# Exploring a nanobody interface with a Campylobacter PIN domain protein

The target is a PIN domain protein from Campylobacter.

Target sequence: MNRVFLDTNSLIDILIDENNSKEYDKIRGSADNIKNSRVVIEEYLEQGYTLVVNTTSITNTTYFLQDRQKIATDIVIDKISMIEEDEDLFLVVLETKQIRQKAREYARENDADYEDALQYFCAKESGCDTIITNDKNFPKLDIRLTRTNKNLENYYPNTIK

Starting nanobody, numbered sequentially along its chain: DVQLVESGGGLVQPGGSLRLSCAASGDKFSRYTMGWYRQAPGKQRELVATISVFDLTKYADSVKGRFTISRDNAKNTVYLQMNSLRPEDTAVYYCNARRTNTGGIILNYWGQGTLVTVSS

This is the structural model for those sequences.
Amino acid sequence: MNRVFLDTNSLIDILIDENNSKEYDKIRGSADNIKNSRVVIEEYLEQGYTLVVNTTSITNTTYFLQDRQKIATDIVIDKISMIEEDEDLFLVVLETKQIRQKAREYARENDADYEDALQYFCAKESGCDTIITNDKNFPKLDIRLTRTNKNLENYYPNTIK
Amino acid sequence: DVQLVESGGGLVQPGGSLRLSCAASGDKFSRYTMGWYRQAPGKQRELVATISVFDLTKYADSVKGRFTISRDNAKNTVYLQMNSLRPEDTAVYYCNARRTNTGGIILNYWGQGTLVTVSS
């Protein structure tokens, strides 16, 4: 089974209302970047991939859409329900005690962002072959990183071309 | 399985407008790329417009700027707004639902069609 992990910003990109994208664009560049994220993610769906997210990303996305973007509660809940209830489209990964410990150890040893490390280990433990992220500082280890920003290069582990 | 029922076809004068609807049932509508295709007599079926799972749209060159596809997942309905209609838009219009499942199999469903006639 083919699995691809979405970081928090990639999850936001497929859920955000394009009419409100200008405030979000200060962080991610432009509305074109949001469309590029959707194109890239849908290419994985067309290849039969399952989209994988962790529970913290769902909470952070909900806060961003509801509280920062001021999107109506019913609309936000409908979007989150799609993620949490559609087992053919999404797999939701819990941050277990073991995953959190690995993330803390990695973050301490590498002076790395804890949330990035947490998401990396969620992707690893769920068997993802790819992580979609535009974070330049995301861990570059044994899993492919696919970028959705055209100005960034993908990362390929040495054993995968 | 997905069942698709088109409506909204009819006779309209050149320059007029029509809105086609396609009601879907039987599976989660939000999982599918939805599309409109058309077939004029003696011609091959051709793509008119599609709208993806995450609302990316594509249009045939012949309809760009005149037709707009949209979807309402709460109503399990996809729409085609057709403006500035021309006689060459005359065809049977078909709704389509397509996805690739996690086994890599393409699932592809069609409606029965609705006739649009553009004539003076």

Every structure and binding outcome here comes from computed models of the complex, not from measurements.

## 1. Serine 52 to threonine, phenylalanine 54 to asparagine

What is the predicted outcome of these substitutions in the nanobody's CDR2 loop?

Result: Greatly impaired binding is predicted, so the starting design remains the incumbent, the best so far.

In the incumbent, binder Ser52 hydrogen-bonds to target Glu42. Binder Phe54 rests against target Ile14, Arg38, Glu42, Leu45 and Leu51, while its backbone hydrogen-bonds to Arg38 and Glu42. The new design cannot be placed reliably on the target. Small, polar asparagine probably suits this partly hydrophobic patch poorly, although threonine may share the blame.

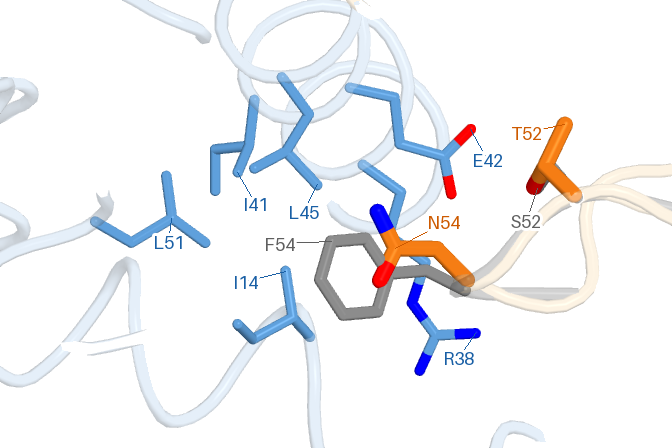
Binder serine 52 to threonine and phenylalanine 54 to asparagine are overlaid on the earlier pose, with old side chains gray, new ones orange, and target residues including Arg38, Glu42 and Leu45 blue. These views use one predicted model apiece and draw its polar contacts as dashes; the text counts only contacts that most of the models share.

## 2. Leucine 56 to lysine, threonine 100 to histidine

Should these CDR2 and CDR3 substitutions go into an affinity-maturation round?

Result: No; they are predicted to undermine binding severely. The incumbent stays.

Binder Leu56 lies against target Lys35, Arg38 and Val39, while binder Thr100 touches target Glu46 and hydrogen-bonds to its backbone. With both replaced, no convincing complex emerges. Lysine would bring positive charge to an already positive patch, and histidine may be too bulky, but their effects cannot be separated.

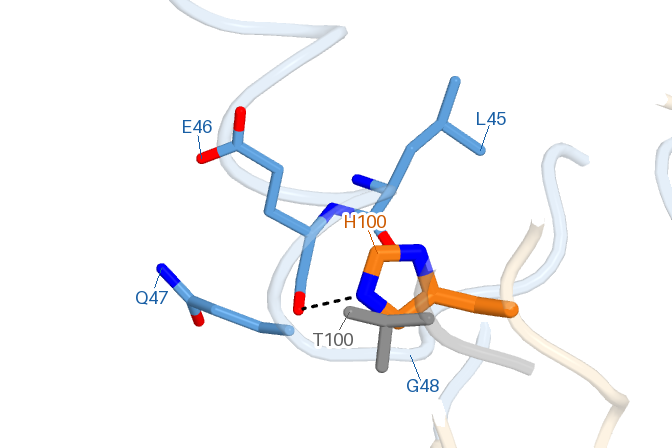
Binder threonine 100 to histidine is shown beside target Leu45, Glu46, Gln47 and Gly48.

## 3. Serine 30 to tyrosine

What does this CDR1 substitution do to predicted affinity?

Result: It raises predicted affinity, and this design becomes the incumbent.

Binder Ser30 has no consistent partner. Tyrosine reaches target Met82, Asp86 and Leu89 and hydrogen-bonds to Asp86. Its chemistry appears well matched, with a ring for the hydrophobic side chains and a hydroxyl that can serve the acid. This seems to outweigh the loss of a hydrogen bond from binder Lys28 to the backbone of target Glu85.

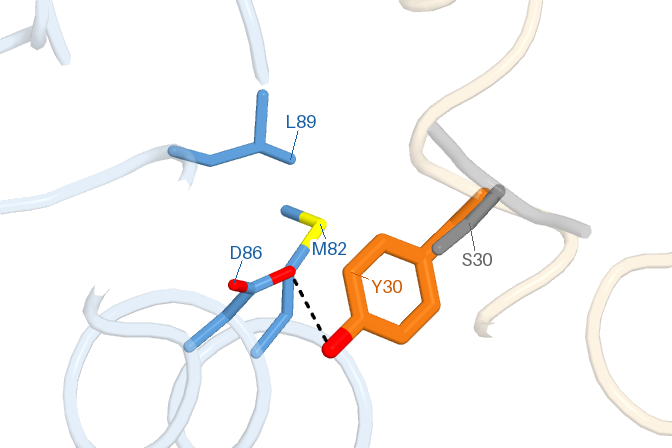
Binder serine 30 to tyrosine is shown with target Met82, Asp86 and Leu89.

## 4. Lysine 28 to histidine

Is this CDR1 variant modelled as a stronger or weaker binder than the incumbent?

Result: Neither; predicted binding is about on par. The incumbent keeps its lysine.

Binder Lys28 now only grazes target Asp86, and histidine makes no lasting contact. The position seems to contribute little in either form.

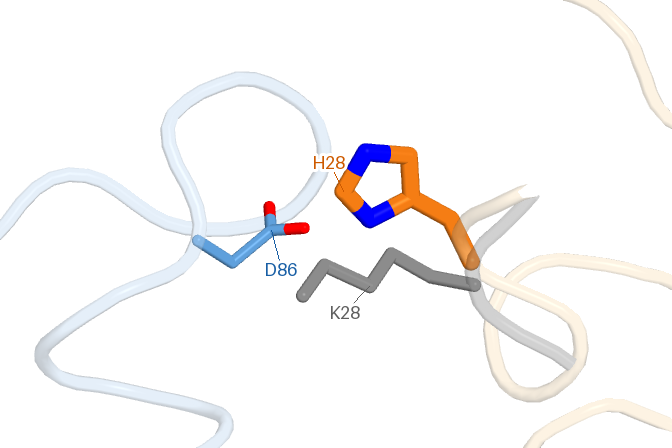
Binder lysine 28 to histidine is shown with target Asp86.

## 5. Threonine 100 to valine, threonine 102 to arginine

Do these CDR3 substitutions compromise predicted binding?

Result: They don't; they strengthen it in the model. Both enter the new incumbent.

Binder Val100 stays against target Glu46, though it gives up threonine's hydrogen bond. Binder Arg102 keeps its predecessor's contact with target Asp88 and adds a salt bridge to it. It also reaches target Met1 and hydrogen-bonds to the backbone of target Glu87. Elsewhere, binder Phe54 loses touch with target Leu51. The charge pairing is a plausible benefit, but neither substitution is tested alone.

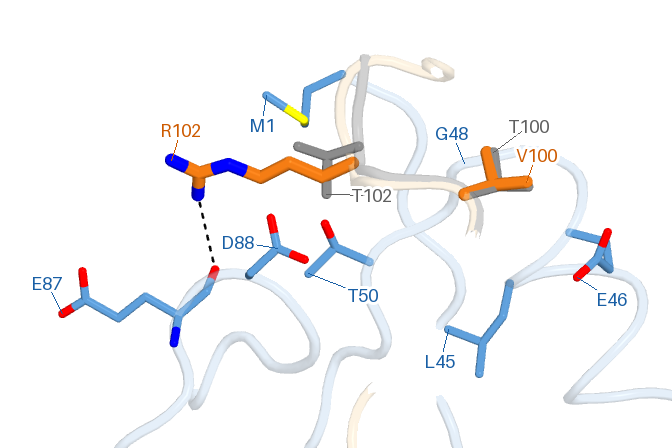
Binder threonine 100 to valine and threonine 102 to arginine appear with target residues including Met1, Glu46, Glu87 and Asp88.

## 6. Valine 100 to proline

What binding outcome is expected from this CDR3 substitution?

Result: Impaired binding is predicted, so valine stays.

Binder Pro100 leans on target Leu45 instead of Glu46. Binder Arg102 trades its hydrogen bond to target Glu87 for bonds to target Tyr49 and Thr50. Binder Phe54 regains target Leu51, while binder Tyr30 loses target Leu89. Proline restricts the backbone, so it may reshape the loop and unsettle contacts well beyond its own.

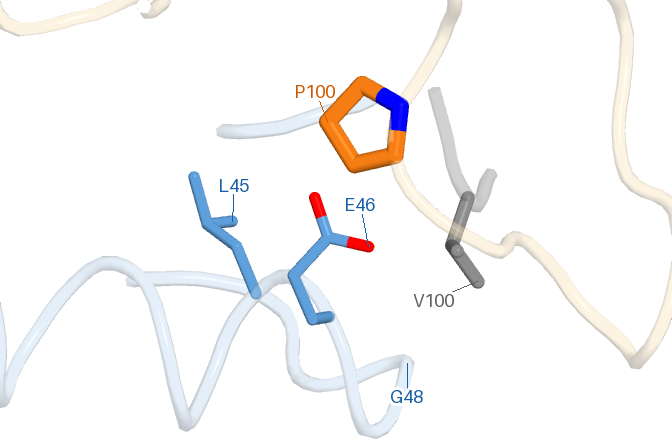
Binder valine 100 to proline is shown beside target Leu45, Glu46 and Gly48.

## 7. Glycine 104 to arginine

How does this CDR3 substitution affect computed affinity?

Result: It lowers computed affinity sharply. The incumbent stands.

Binder Gly104 just brushes target Gly48, and arginine finds no stable partner. Binder Lys28 and Arg99 gain salt bridges to target Glu85 and Asp86, respectively, but binder Tyr30 loses its hold on target Asp86 and Leu89. Glycine's small size or flexibility may support an arrangement worth more than those new salt bridges.

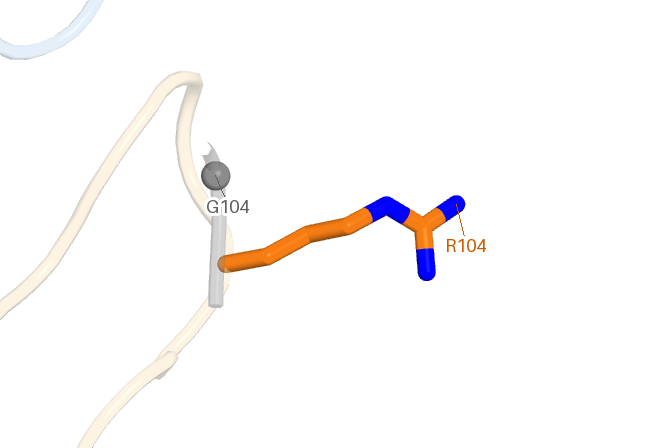
Binder glycine 104 to arginine is shown with the old binder overlaid on the new pose and no target residue near enough to draw.

## 8. Phenylalanine 54 to aspartate

Is this CDR2 variant expected to bind more or less strongly than the incumbent?

Result: Much less strongly, according to the prediction. Phenylalanine is retained.

Binder Phe54 nestles among target Ile14, Arg38, Ile41, Glu42 and Leu45. With aspartate, the nanobody has no dependable bound position. This single substitution shows that the site matters in its own right. The likely costs are lost hydrophobic contact and a negative charge next to target Glu42.

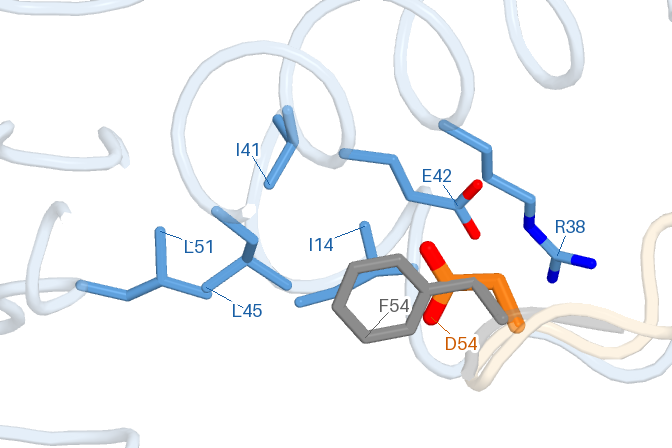
Binder phenylalanine 54 to aspartate is overlaid on the earlier pose among target residues including Ile14, Arg38, Glu42 and Leu45.

## 9. Phenylalanine 54 to tryptophan, glycine 104 to leucine

Does this pair of CDR2 and CDR3 substitutions compromise modelled binding?

Result: Yes, modelled binding is badly compromised. Neither is carried forward.

The incumbent seats binder Phe54 against the target's helices, with binder Gly104 skimming target Gly48. The variant gives no trustworthy complex to compare. Tryptophan is aromatic but may be too large for the site. Replacing the glycine has already proved costly on its own, however, so leucine could also be responsible.

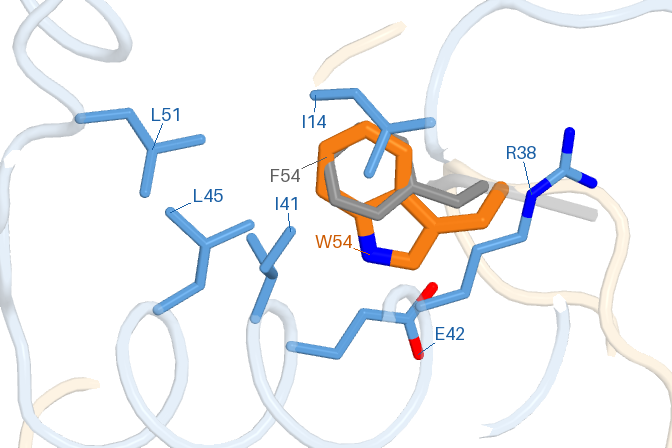
Binder phenylalanine 54 to tryptophan is overlaid on the earlier pose near target residues including Ile14, Ile41 and Leu45.

## 10. Tyrosine 30 to lysine

How does predicted binding respond to this CDR1 substitution?

Result: Predicted binding is greatly impaired, and the incumbent keeps tyrosine.

Lysine might seem a natural partner for target Asp86, yet it makes no persistent contact. The tyrosine's interactions with target Met82, Asp86 and Leu89 disappear. Binder Arg31 also loses target Leu89, and the backbone of binder Phe54 loses its hydrogen bond to target Glu42. Length and positive charge apparently cannot replace a broad ring here.

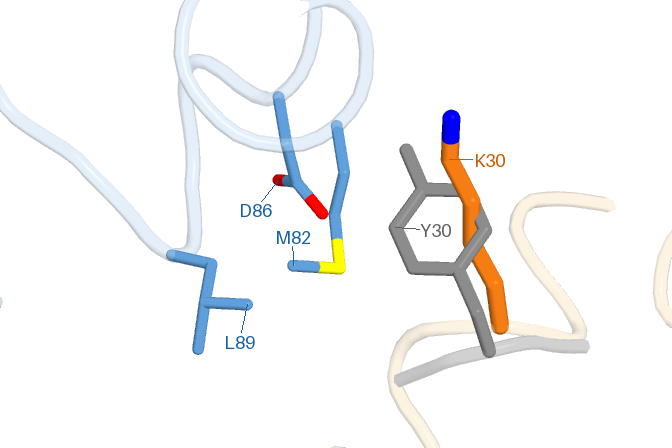
Binder tyrosine 30 to lysine is shown with target Met82, Asp86 and Leu89.

## 11. Serine 52 to aspartate, arginine 98 to glutamate

Do these CDR2 and CDR3 substitutions belong in an affinity-maturation round?

Result: No; they are expected to weaken binding greatly. The incumbent is unchanged.

Binder Ser52 hydrogen-bonds to target Glu42, and binder Arg98 forms a salt bridge with target Glu46. Each substitution would set an acid opposite an acid, and the model finds no credible docking arrangement. Repulsion is a reasonable explanation, though each position's share is unknown.

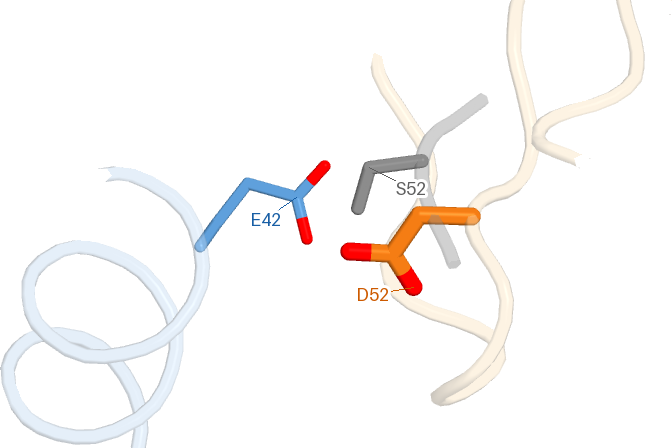
Binder serine 52 to aspartate is shown beside target Glu42.

## 12. Valine 53 to isoleucine, arginine 102 to serine

What do these CDR2 and CDR3 substitutions do to expected affinity?

Result: They raise predicted affinity, making this design the incumbent.

Binder Val53 makes only glancing contact with target Glu42, whereas the longer isoleucine settles against hydrophobic target Leu45. Binder Ser102 gives up arginine's salt bridge and its contacts with target Met1 and Glu87, but hydrogen-bonds to target Asp88 through both backbone and side chain. The backbone of binder Phe54 loses its bond to target Glu42. The gain could come from hydrophobic contact, compact hydrogen bonding or both.

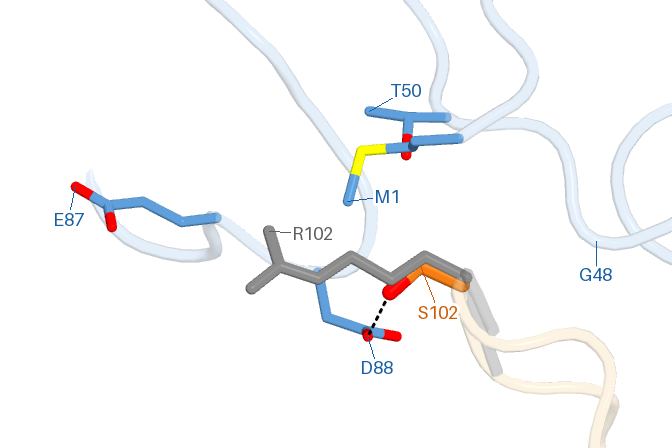
Binder arginine 102 to serine appears with target residues including Met1, Glu87 and Asp88.

## 13. Tyrosine 30 to threonine, phenylalanine 54 to arginine

Do these CDR1 and CDR2 substitutions give a stronger or weaker predicted binder?

Result: A far weaker one in the model. The incumbent stays.

Binder Tyr30 covers the target patch around Met82 and Leu89, and binder Phe54 the one around Ile14, Ile41 and Leu45. Without these rings, no reliable complex is predicted. Threonine probably lacks reach, and arginine would bring charge into a partly oily site. Both readings agree with the earlier single substitutions at these positions.

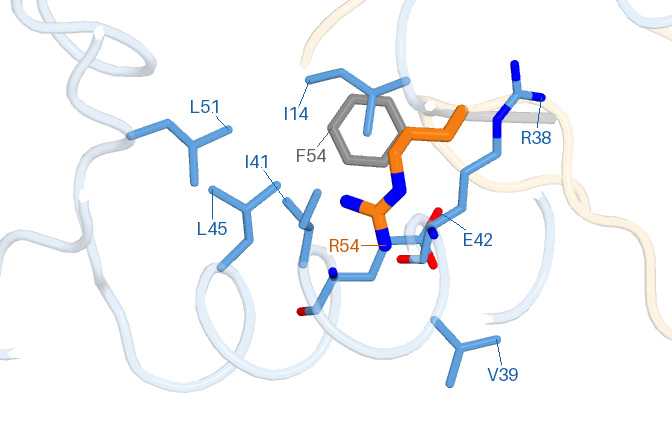
Binder phenylalanine 54 to arginine is overlaid on the earlier pose among target residues including Arg38, Ile41, Glu42 and Leu45.

## 14. Serine 52 to glycine

Does this CDR2 substitution compromise computed binding?

Result: Yes, computed binding is compromised, so serine remains.

Glycine has no hydroxyl, and the hydrogen bond to target Glu42 dwindles to a faint touch. Nearby, binder Phe54 loses contact with target Ile41. Serine may therefore both hold the glutamate and help position the neighbouring ring.

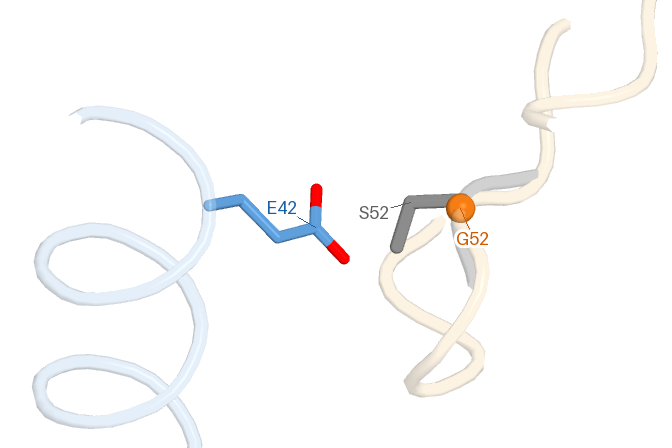
Binder serine 52 to glycine is shown beside target Glu42.

## 15. Isoleucine 53 to leucine, valine 100 to leucine

What is the modelled outcome of these CDR2 and CDR3 substitutions?

Result: Severely impaired binding is predicted. Neither leucine is kept.

Binder Leu53 keeps target Leu45 and adds target Glu42 and Leu89, while binder Leu100 still meets target Glu46. Binder Phe54 recovers its backbone bond to target Glu42 but loses target Ile41, and binder Arg98 loses its salt bridge to target Glu46. The leucines may displace their neighbours, though these mixed changes do not fully explain so large a drop.

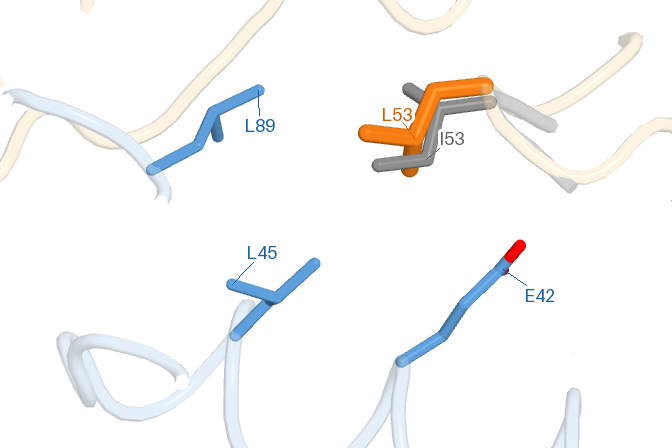
Binder isoleucine 53 to leucine is shown with target Glu42, Leu45 and Leu89.

## The best design

Design 12 is the best overall: DVQLVESGGGLVQPGGSLRLSCAASGDKFYRYTMGWYRQAPGKQRELVATISIFDLTKYADSVKGRFTISRDNAKNTVYLQMNSLRPEDTAVYYCNARRVNSGGIILNYWGQGTLVTVSS

Relative to the start, it carries serine 30 to tyrosine, valine 53 to isoleucine, threonine 100 to valine and threonine 102 to serine. Its predicted binding is far better, and its interface is modelled with confidence.

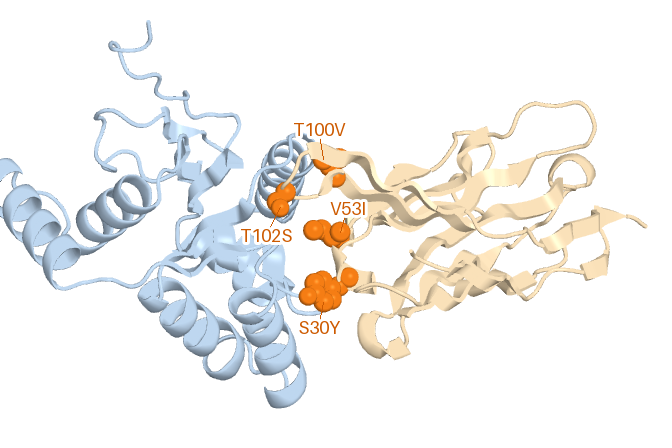
The whole final complex shows the target in pale blue and the binder in pale orange, with side chains that differ from the start as orange spheres.

## What this target wants from a binder

The predictions favor aromatic anchors at binder positions 30 and 54. Tyr30 covers target Met82 and Leu89 while hydrogen-bonding to Asp86, and Phe54 fits among target Ile14, Arg38, Ile41, Glu42 and Leu45. Aliphatic side chains extend the contact along the target helix: binder Ile53 meets target Leu45, binder Leu56 lies around target Val39, and binder Val100 meets target Glu46.

Opposite the target's acids, the models favor hydrogen-bond donors and positive charges. Binder Ser52 and Ser102 offer small hydroxyl side chains to target Glu42 and Asp88. Binder Arg31, Arg98 and Arg99 pair with target Asp86, Glu46 and Asp88, respectively. Support for binder Ile53, Val100 and Ser102 comes from gains made by paired substitutions, so their individual contributions are less certain.

The predictions argue against swapping either binder anchor for a charged residue, removing the hydroxyl at 52, putting proline at 100 or replacing Gly104 with a bulky side chain. Paired substitutions also caution against facing the target's glutamates with acids, or using leucine at both 53 and 100.